A minibinder against 7,8-dihydroneopterin aldolase

The starting design is a 94-residue minibinder that lays its strands and helices against the helices and neighbouring loops of 7,8-dihydroneopterin aldolase, from an unclassified Candidatus Peregrinibacteria organism.

Target sequence: MDTIHIEDLMLSTCIGITDEERSKPQTVKISVWLRTDISKAAKTDDINDTIDYAEVAKQIQILGKQERKTIERFAEDISQMILQKFDTNDVSVSVRKYCLEETDSVAITIHRSLTS

Starting design: GEITKLDAVIDRDKDGNIVGTLLIKDADGNYPTVLVFTNPKKLRALKKNDPAKYAALVKQREESIAETRAWLKEVAPDAVAEFDAFVAEIKALQ

Structure prediction before any mutation:
């Protein structure tokens, strides 16, 4: 099964455990792996025969308007949105946050499917 | 914050399929909730080709709606009628 990969979509969102942290937007990076069959679009050269990754990115940005406490919740919400709105039944989502002095970043990566 | 607005957005993709989204805004201008609805093209395809996946997708949608409604009833009970109207509108268009 083929994969469409959106790498490091930059997004500003209000996220964090404390009210203070959530009061100011933070830049996070979102990566998405959409499991899908690309064979039809490879033949037709028609966007209607594949997943419109620009629309996926737009919907992630809309979803990011919601404030959240955890990157785990954001990753879950992104995966559920993709399964609801797009022609894939198997998705991986990574959310990366730059919030600790001791390391470059912290990330969660999740895998979700409709049969799970 | 106090809930001040339900932004019921009925989007259409380039094929005209309804892609409904509800943005719930509070007094501080934040969005404590964004509720996503299912693309009807996907619902039609799964109903025909994979009833088990169709059922899972519908269950996820209904659980999200119910969770949002329960939360809204607790924090802004006067907005529940508007929420129910948006949900009904989206379902009628699908």
């Amino acid at each position: 099964m083929d994969t469409i990969h959106i790498e490091d979509l930059m997004l500003s969102t209000c996220i964090g455990i404390t009210d203070e942290e959530r009061s100011k937007p933070q830049t996070v990076k979102i990566s998405v792996w959409l499991r899908t069959d690309i064979s039809k679009a490879a033949k037709t050269d028609d966007i209607n025969d594949t997943i419109d990754y620009a629309e996926v990115a737009k919907q992630i940005q809309i979803l990011g308007k919601q404030e959240r406490k955890t990157i785990e919740r954001f990753a879950e919400d992104i995966s559920q949105m993709i399964l609801q709105k797009f022609d894939t039944n198997d998705v991986s989502v990574s959310v990366r946050k730059y919030c600790l002095e001791e390391t470059d970043s912290v990330a969660i990566t999740i895998h979700r499917s409709l049969t799970s | 914050g106090e809930i001040t607005k339900l932004d019921a957005v009925i989007d259409r993709d380039k094929d005209g399929n309804i892609v409904g989204t509800l943005l719930i805004k509070d007094a501080d201008g934040n969005y404590p909730t964004v509720l996503v609805f299912t693309n009807p093209k996907k619902l039609r395809a799964l109903k025909k080709n994979d009833p088990a996946k169709y059922a899972a997708l519908v269950k996820q949608r209904e659980e999200s709606i119910a969770e949002t409604r329960a939360w809204l009833k607790e924090v802004a009970p006067d907005a529940v009628a508007e929420f129910d109207a948006f949900v009904a509108e989206i379902k009628a268009l699908q």

The binder's second and third strands lie over the target's Leu63, Met81 and Lys85. Binder Tyr31 and Val34 make backbone hydrogen bonds with target Glu67 and Gln66, while binder Asn39 and Lys42 hold the end of a target helix around Gln84. Every structure and binding effect described here is predicted by computation, not measured. Mutations always refer to the binder, and each variant is made from, and compared with, the best design so far.

The first variant combines N30K and N39Q. Loop residue Asn30 rests against target Glu67, and Asn39, also in a loop, hydrogen-bonds to the backbone of target Gln84 and Lys85. Computed binding goes down sharply. The variant cannot be placed reliably, so its contacts are unknown. Glutamine may be too long for the geometry at 39, though the lysine could also be responsible.

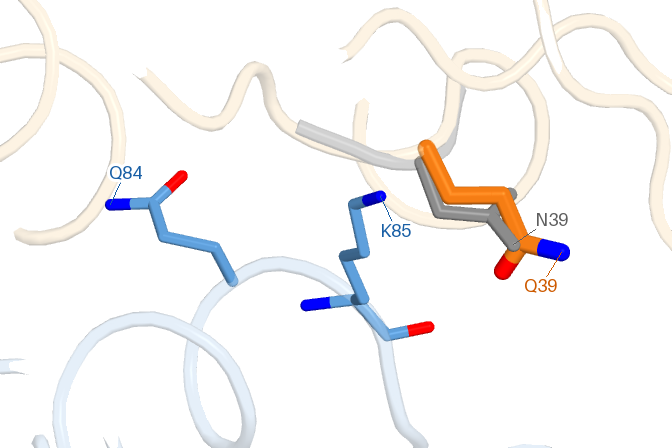
N39Q beside target Gln84 and Lys85, with the old side chain in gray, the new one in orange and target residues in blue. Throughout, dashed lines are the polar contacts of just the one model drawn; the discussion ignores those that don't recur across predictions.

Next come V36F and S64R. Val36, on the third strand, touches target Met81 and Lys85, while Ser64, on the second helix, has no steady partner. This is a better predicted binder, and both mutations are kept. Phe36 additionally reaches target Leu63, Gln80 and Gln84. Arg64 forms a salt bridge with target Asp77 and hydrogen-bonds to Gln80, which binder Gln60 releases. Either the wider packing or the charge pair could account for the gain.

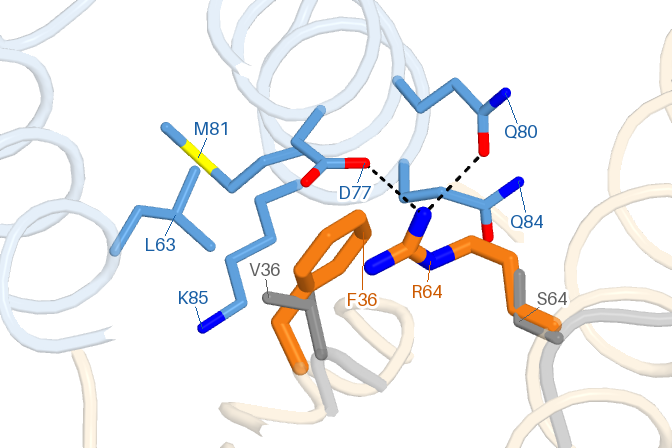
V36F and S64R with target Leu63, Asp77, Gln80, Met81, Gln84 and Lys85.

Y31K, V34P, Q60F and R61I are tried together. Tyr31 and Val34 supply the backbone bonds to target Glu67 and Gln66, Gln60 hydrogen-bonds to target Gln84, and Arg61 grazes it. The result is a far poorer predicted binder, with no dependable placement. Proline is a plausible culprit, since it lacks an amide hydrogen and distorts strands, but it is not tested alone.

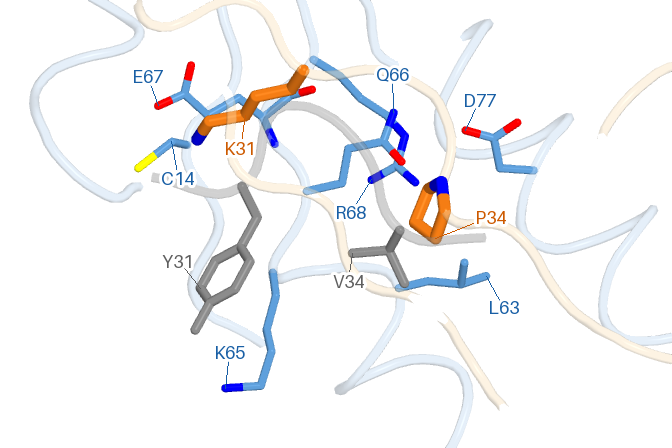
V34P and Y31K, laid onto the earlier design's pose, near target Leu63, Lys65, Gln66 and Glu67.

Another variant carries F37M and L57F. Phe37, on the third strand, only brushes target Lys85. Leu57, on the second helix, lies against target Gln84 and Leu114, with a backbone hydrogen bond to the former. Computed binding goes down steeply, and the arrangement of the complex becomes uncertain. A rigid ring may not fit where the leucine sits, or losing Phe37 may unsettle the binder's own fold.

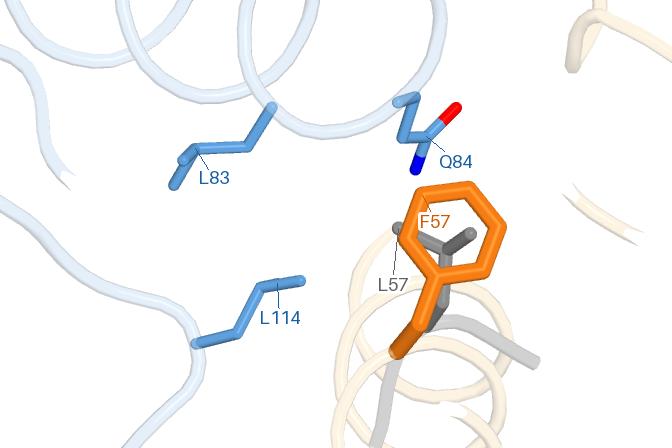
L57F beside target Leu83, Gln84 and Leu114.

D15A, L23M, T38K and K42R follow. Asp15 and Leu23 make glancing contact with target Asn48 and Lys65, respectively, and Thr38 hydrogen-bonds to target Gln84. Lys42, on the first helix, bonds to the backbone of target Leu83, Phe86 and Thr88. Predicted binding is much weaker, and no trustworthy complex emerges. Lysine's compact ammonium group suits a cluster of backbone carbonyls that arginine's flat tip may fit badly, although the other mutations cloud that inference.

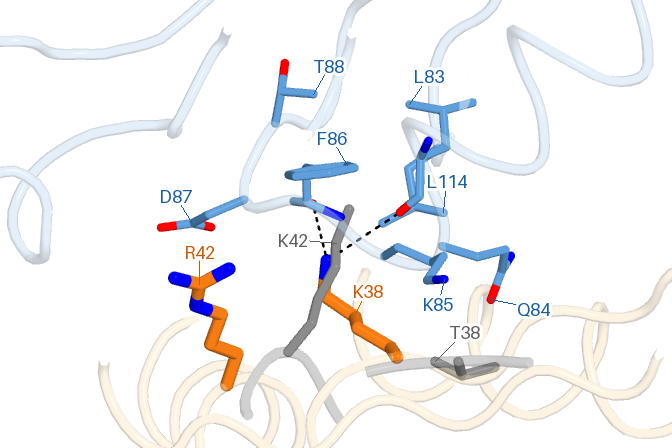
K42R and T38K near target Leu83, Gln84, Lys85, Phe86 and Thr88.

N39L is then paired with R61K. Asn39 shares a backbone hydrogen bond with target Gln84 and leans on Lys85, while Arg61 is marginal to the interface. Computed binding goes down a long way, leaving the docking unresolved. Leucine could in principle make the same backbone bond, so asparagine's short polar side chain may be what shapes this loop. That would fit the glutamine variant too, though neither isolates the position.

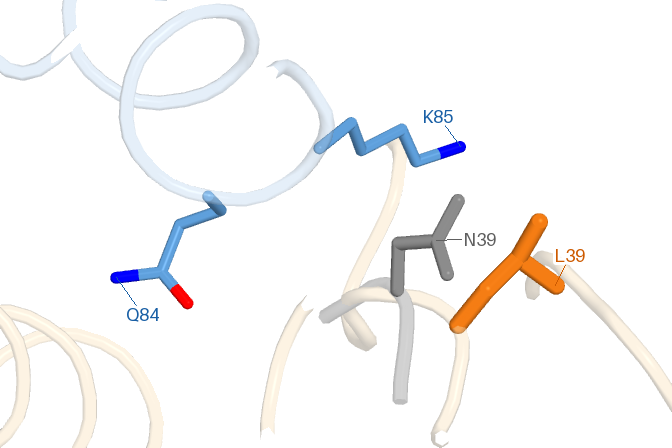
N39L, laid onto the earlier design's pose, beside target Gln84 and Lys85.

F36Y and R61F alter the phenylalanine spanning target Leu63, Gln80, Met81, Gln84 and Lys85, and the arginine that skims Gln84. This variant is a poorer predicted binder. Tyr36 keeps most of the packing but loses Lys85, Phe61 stays peripheral, and binder Arg64 drops its hydrogen bond to target Gln80. The added hydroxyl may shift the ring enough to disturb its neighbours.

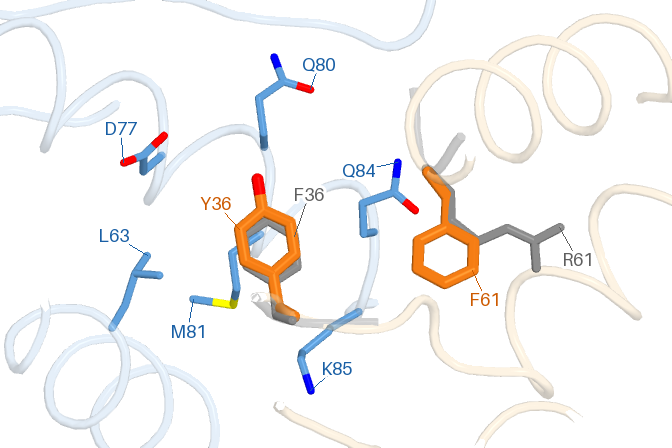
F36Y and R61F with target Leu63, Asp77, Gln80, Met81, Gln84 and Lys85.

F36V and R64S restore two starting residues, alongside Q60M and D78E. They replace the broadly packed Phe36, the Arg64 paired with target Asp77, the Gln60 bonded to target Gln84, and Asp78, which has no lasting contact. Computed binding goes down markedly. Val36 reaches only target Met81 and Lys85, and Ser64 and Glu78 find no partner. Met60 settles against target Gln80, Leu83 and Gln84, and binder Asp11 pairs with target Lys85, but these apparently cannot offset the losses.

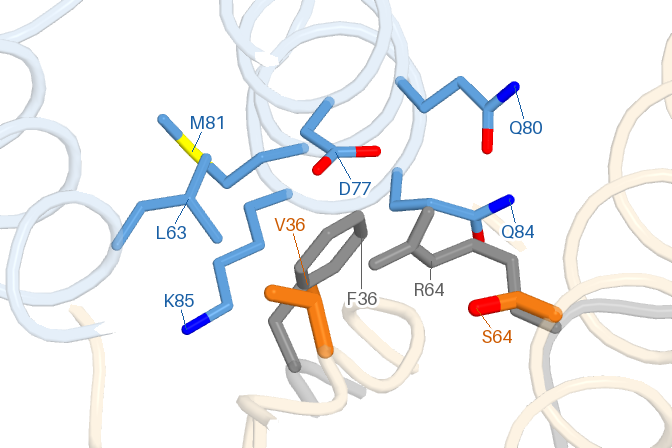
F36V and R64S with target Leu63, Asp77, Gln80, Met81, Gln84 and Lys85.

Q60M returns with V19F, T33R and F36N. Beforehand, Val19 on the second strand touches target Lys85, Thr33 grazes target Gln66, and Phe36 and Gln60 sit as just described. Computed binding goes up, and all four are carried forward. Phe19 stays on Lys85 and Arg33 remains peripheral. Asn36 covers less surface but hydrogen-bonds to Lys85, while Met60 lies along target Gln80, Leu83 and Gln84. No single mutation can be credited, but a ring at 36 is evidently dispensable, which points to the loss of Arg64 as a likely cost in the preceding variant.

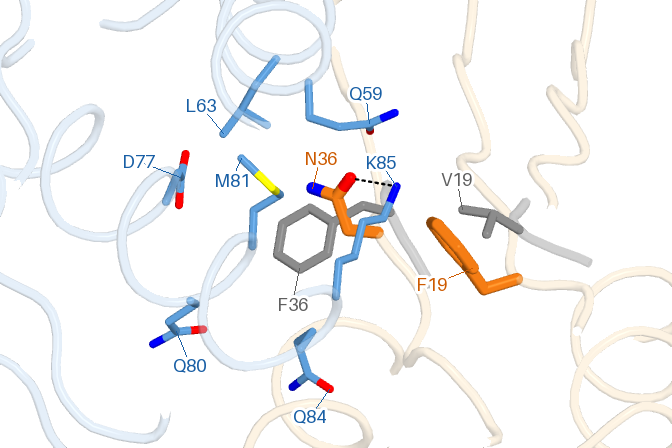
F36N and V19F among target Gln59, Leu63, Gln80, Met81, Gln84 and Lys85.

G20A and T38P change a strand glycine that scarcely meets target Lys85 and a loop threonine hydrogen-bonded to target Gln84. The pair gives a better predicted binder and becomes the best design so far. Ala20 makes a backbone hydrogen bond to Lys85, and Pro38 rests on Gln84 without the threonine's bond. Binder Phe19 now extends to target Glu55 and Gln59. Both mutations restrict backbone motion, which may hold this region in its binding shape.

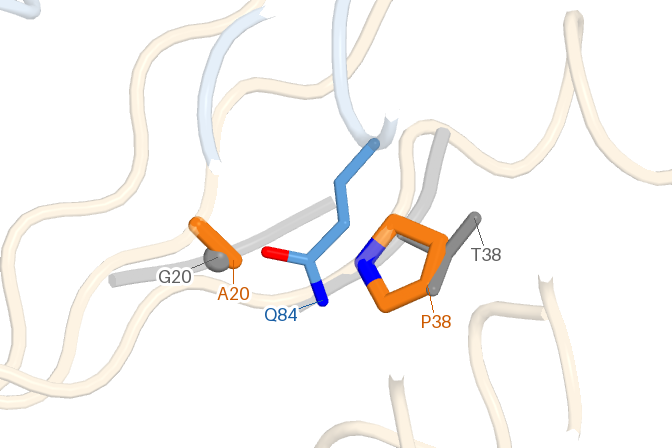
T38P and G20A, shown with target Gln84.

In the variant with T21W and K53T, the outgoing Thr21, on the second strand, touches target Ile62 and hydrogen-bonds to Lys85, and the helical Lys53 lies against target Asn89 and Leu114. Computed binding is essentially unchanged, so neither is adopted. Trp21 spreads over target Gln59, Ile62, Leu63, Met81 and Lys85, hydrogen-bonding to Gln59, while Thr53 keeps only Leu114. Binder Asn30 also lets go of target Glu67, so gains and losses may cancel.

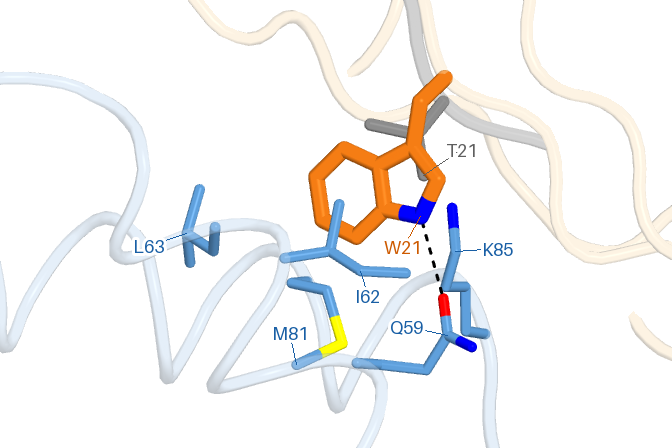
T21W among target Gln59, Ile62, Leu63, Met81 and Lys85.

V9A and A56V concern residues at the fringe, Val9 brushing target Ile62 and Ala56 brushing target Leu114 and Thr115. Predicted binding stays about level, and the pair is set aside. Ala9 loses touch with the target as Val56 closes on Leu114, probably one small nonpolar contact traded for another.

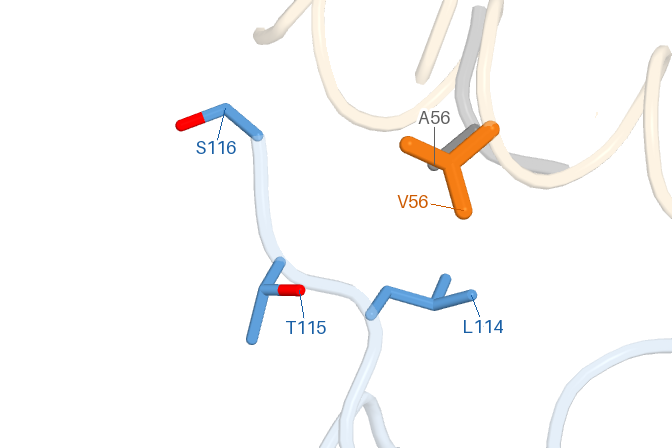
A56V beside target Leu114, Thr115 and Ser116.

F19W and M60P replace the ring lying across target Glu55, Gln59, Lys85 and Phe86, and the methionine along target Gln80, Leu83 and Gln84. The variant is a much poorer predicted binder. Trp19 retains only Lys85 and Phe86, Pro60 retains only Gln80, and binder Asp11 loses a salt bridge to target Lys58. Proline probably disrupts the second helix, and the larger ring may also sit badly.

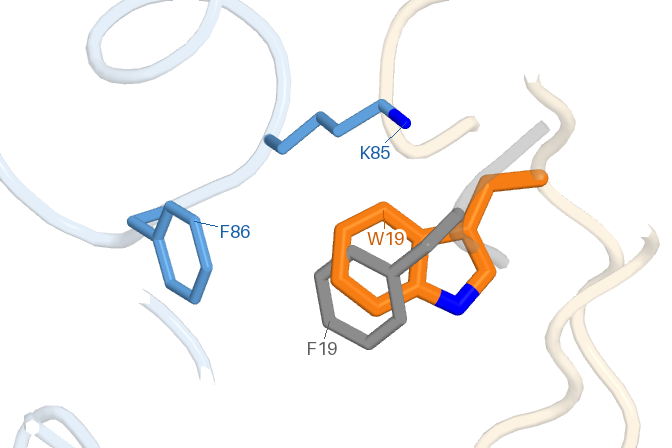
F19W near target Lys85 and Phe86, with the old binder laid onto the new pose.

P32M and F37Y involve slight contacts, those of loop residue Pro32 with target Gln66 and Glu67 and of Phe37 with target Gln84 and Lys85. Computed binding goes down. The replacements are just as peripheral, so their own contacts do not explain the decline. Binder Phe19 slips off target Gln59 and binder Thr21 off target Ile62, hinting at an indirect change in the binder's shape.

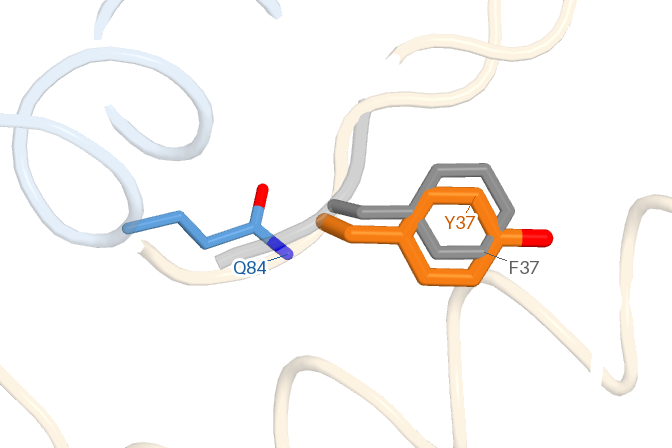
F37Y beside target Gln84.

T21E is combined with V34I. Thr21 meets target Ile62 and Lys85, and Val34 sits against target Leu63 and Gln66. Computed binding holds roughly steady, and the best design so far stands. Glu21 forms a salt bridge with Lys85, and Ile34 adds target Lys65 while preserving the backbone bond to Gln66. Exchanging a hydrogen bond for a charge pair may earn little, since charges are costly to strip of water.

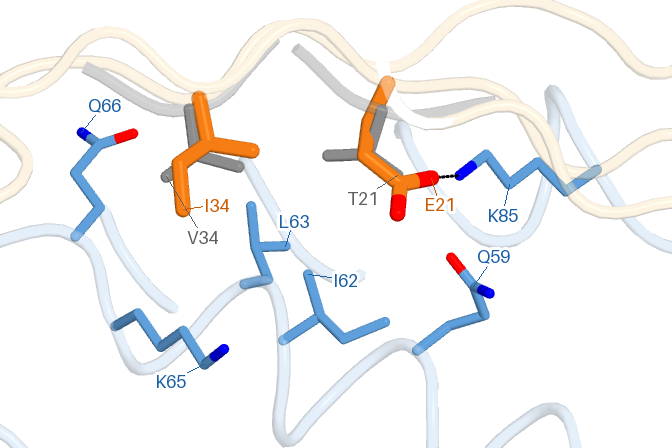
V34I and T21E with target Ile62, Leu63, Lys65, Gln66 and Lys85.

L57Q and R64Y both fall on the second helix, where Leu57 lies against target Gln84 and Leu114, and Arg64 engages target Asp77 and Gln80 despite the like charge of target Arg73 nearby. Computed binding goes down heavily. Gln57 only skims its surroundings, and Tyr64 makes just a faint contact with target Gln66. Losing both the nonpolar packing and the salt bridge probably loosens this helix from the target.

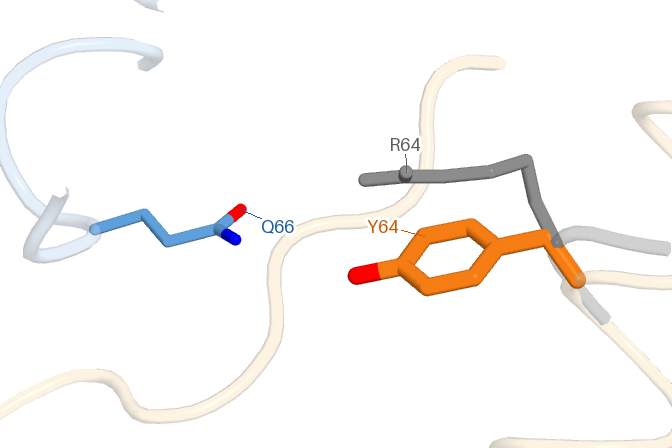
R64Y near target Gln66, with the old binder laid onto the new pose.

The best design overall is the one completed by G20A and T38P. It carries V19F, G20A, T33R, V36N, T38P, Q60M and S64R, and is a far better predicted binder than the start, with a confidently modelled interface.

Final design: GEITKLDAVIDRDKDGNIFATLLIKDADGNYPRVLNFPNPKKLRALKKNDPAKYAALVKMREERIAETRAWLKEVAPDAVAEFDAFVAEIKALQ

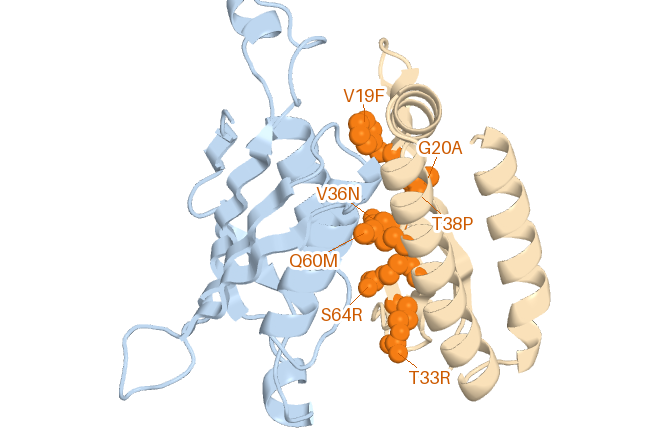
The final complex, with the target in pale blue, the binder in pale orange and side chains that differ from the start as orange spheres.

The predictions favor a binder that surrounds the end of the target helix running from Asp77 to Lys85, although mutations made in groups leave individual roles inferred. On the binder's second helix they favor arginine at 64 to pair with target Asp77, a flexible nonpolar methionine at 60, and leucine at 57 against target Gln84 and Leu114. Binder Asn39 and Lys42 supply hydrogen bonds to the target backbone, with Pro38 alongside. Around target Lys85, the favored set is phenylalanine at 19, alanine at 20 and a small polar asparagine at 36, while 21 tolerates varied side chains. Binder Tyr31 and a valine or isoleucine at 34 hold the backbone pairing near target Gln66 and Glu67.

The predictions disfavor variants that put proline into the third strand or second helix, replace Asn39, Lys42, Leu57 or Arg64, or alter the seemingly peripheral Phe37. A larger side chain or an extra salt bridge does not necessarily improve computed binding.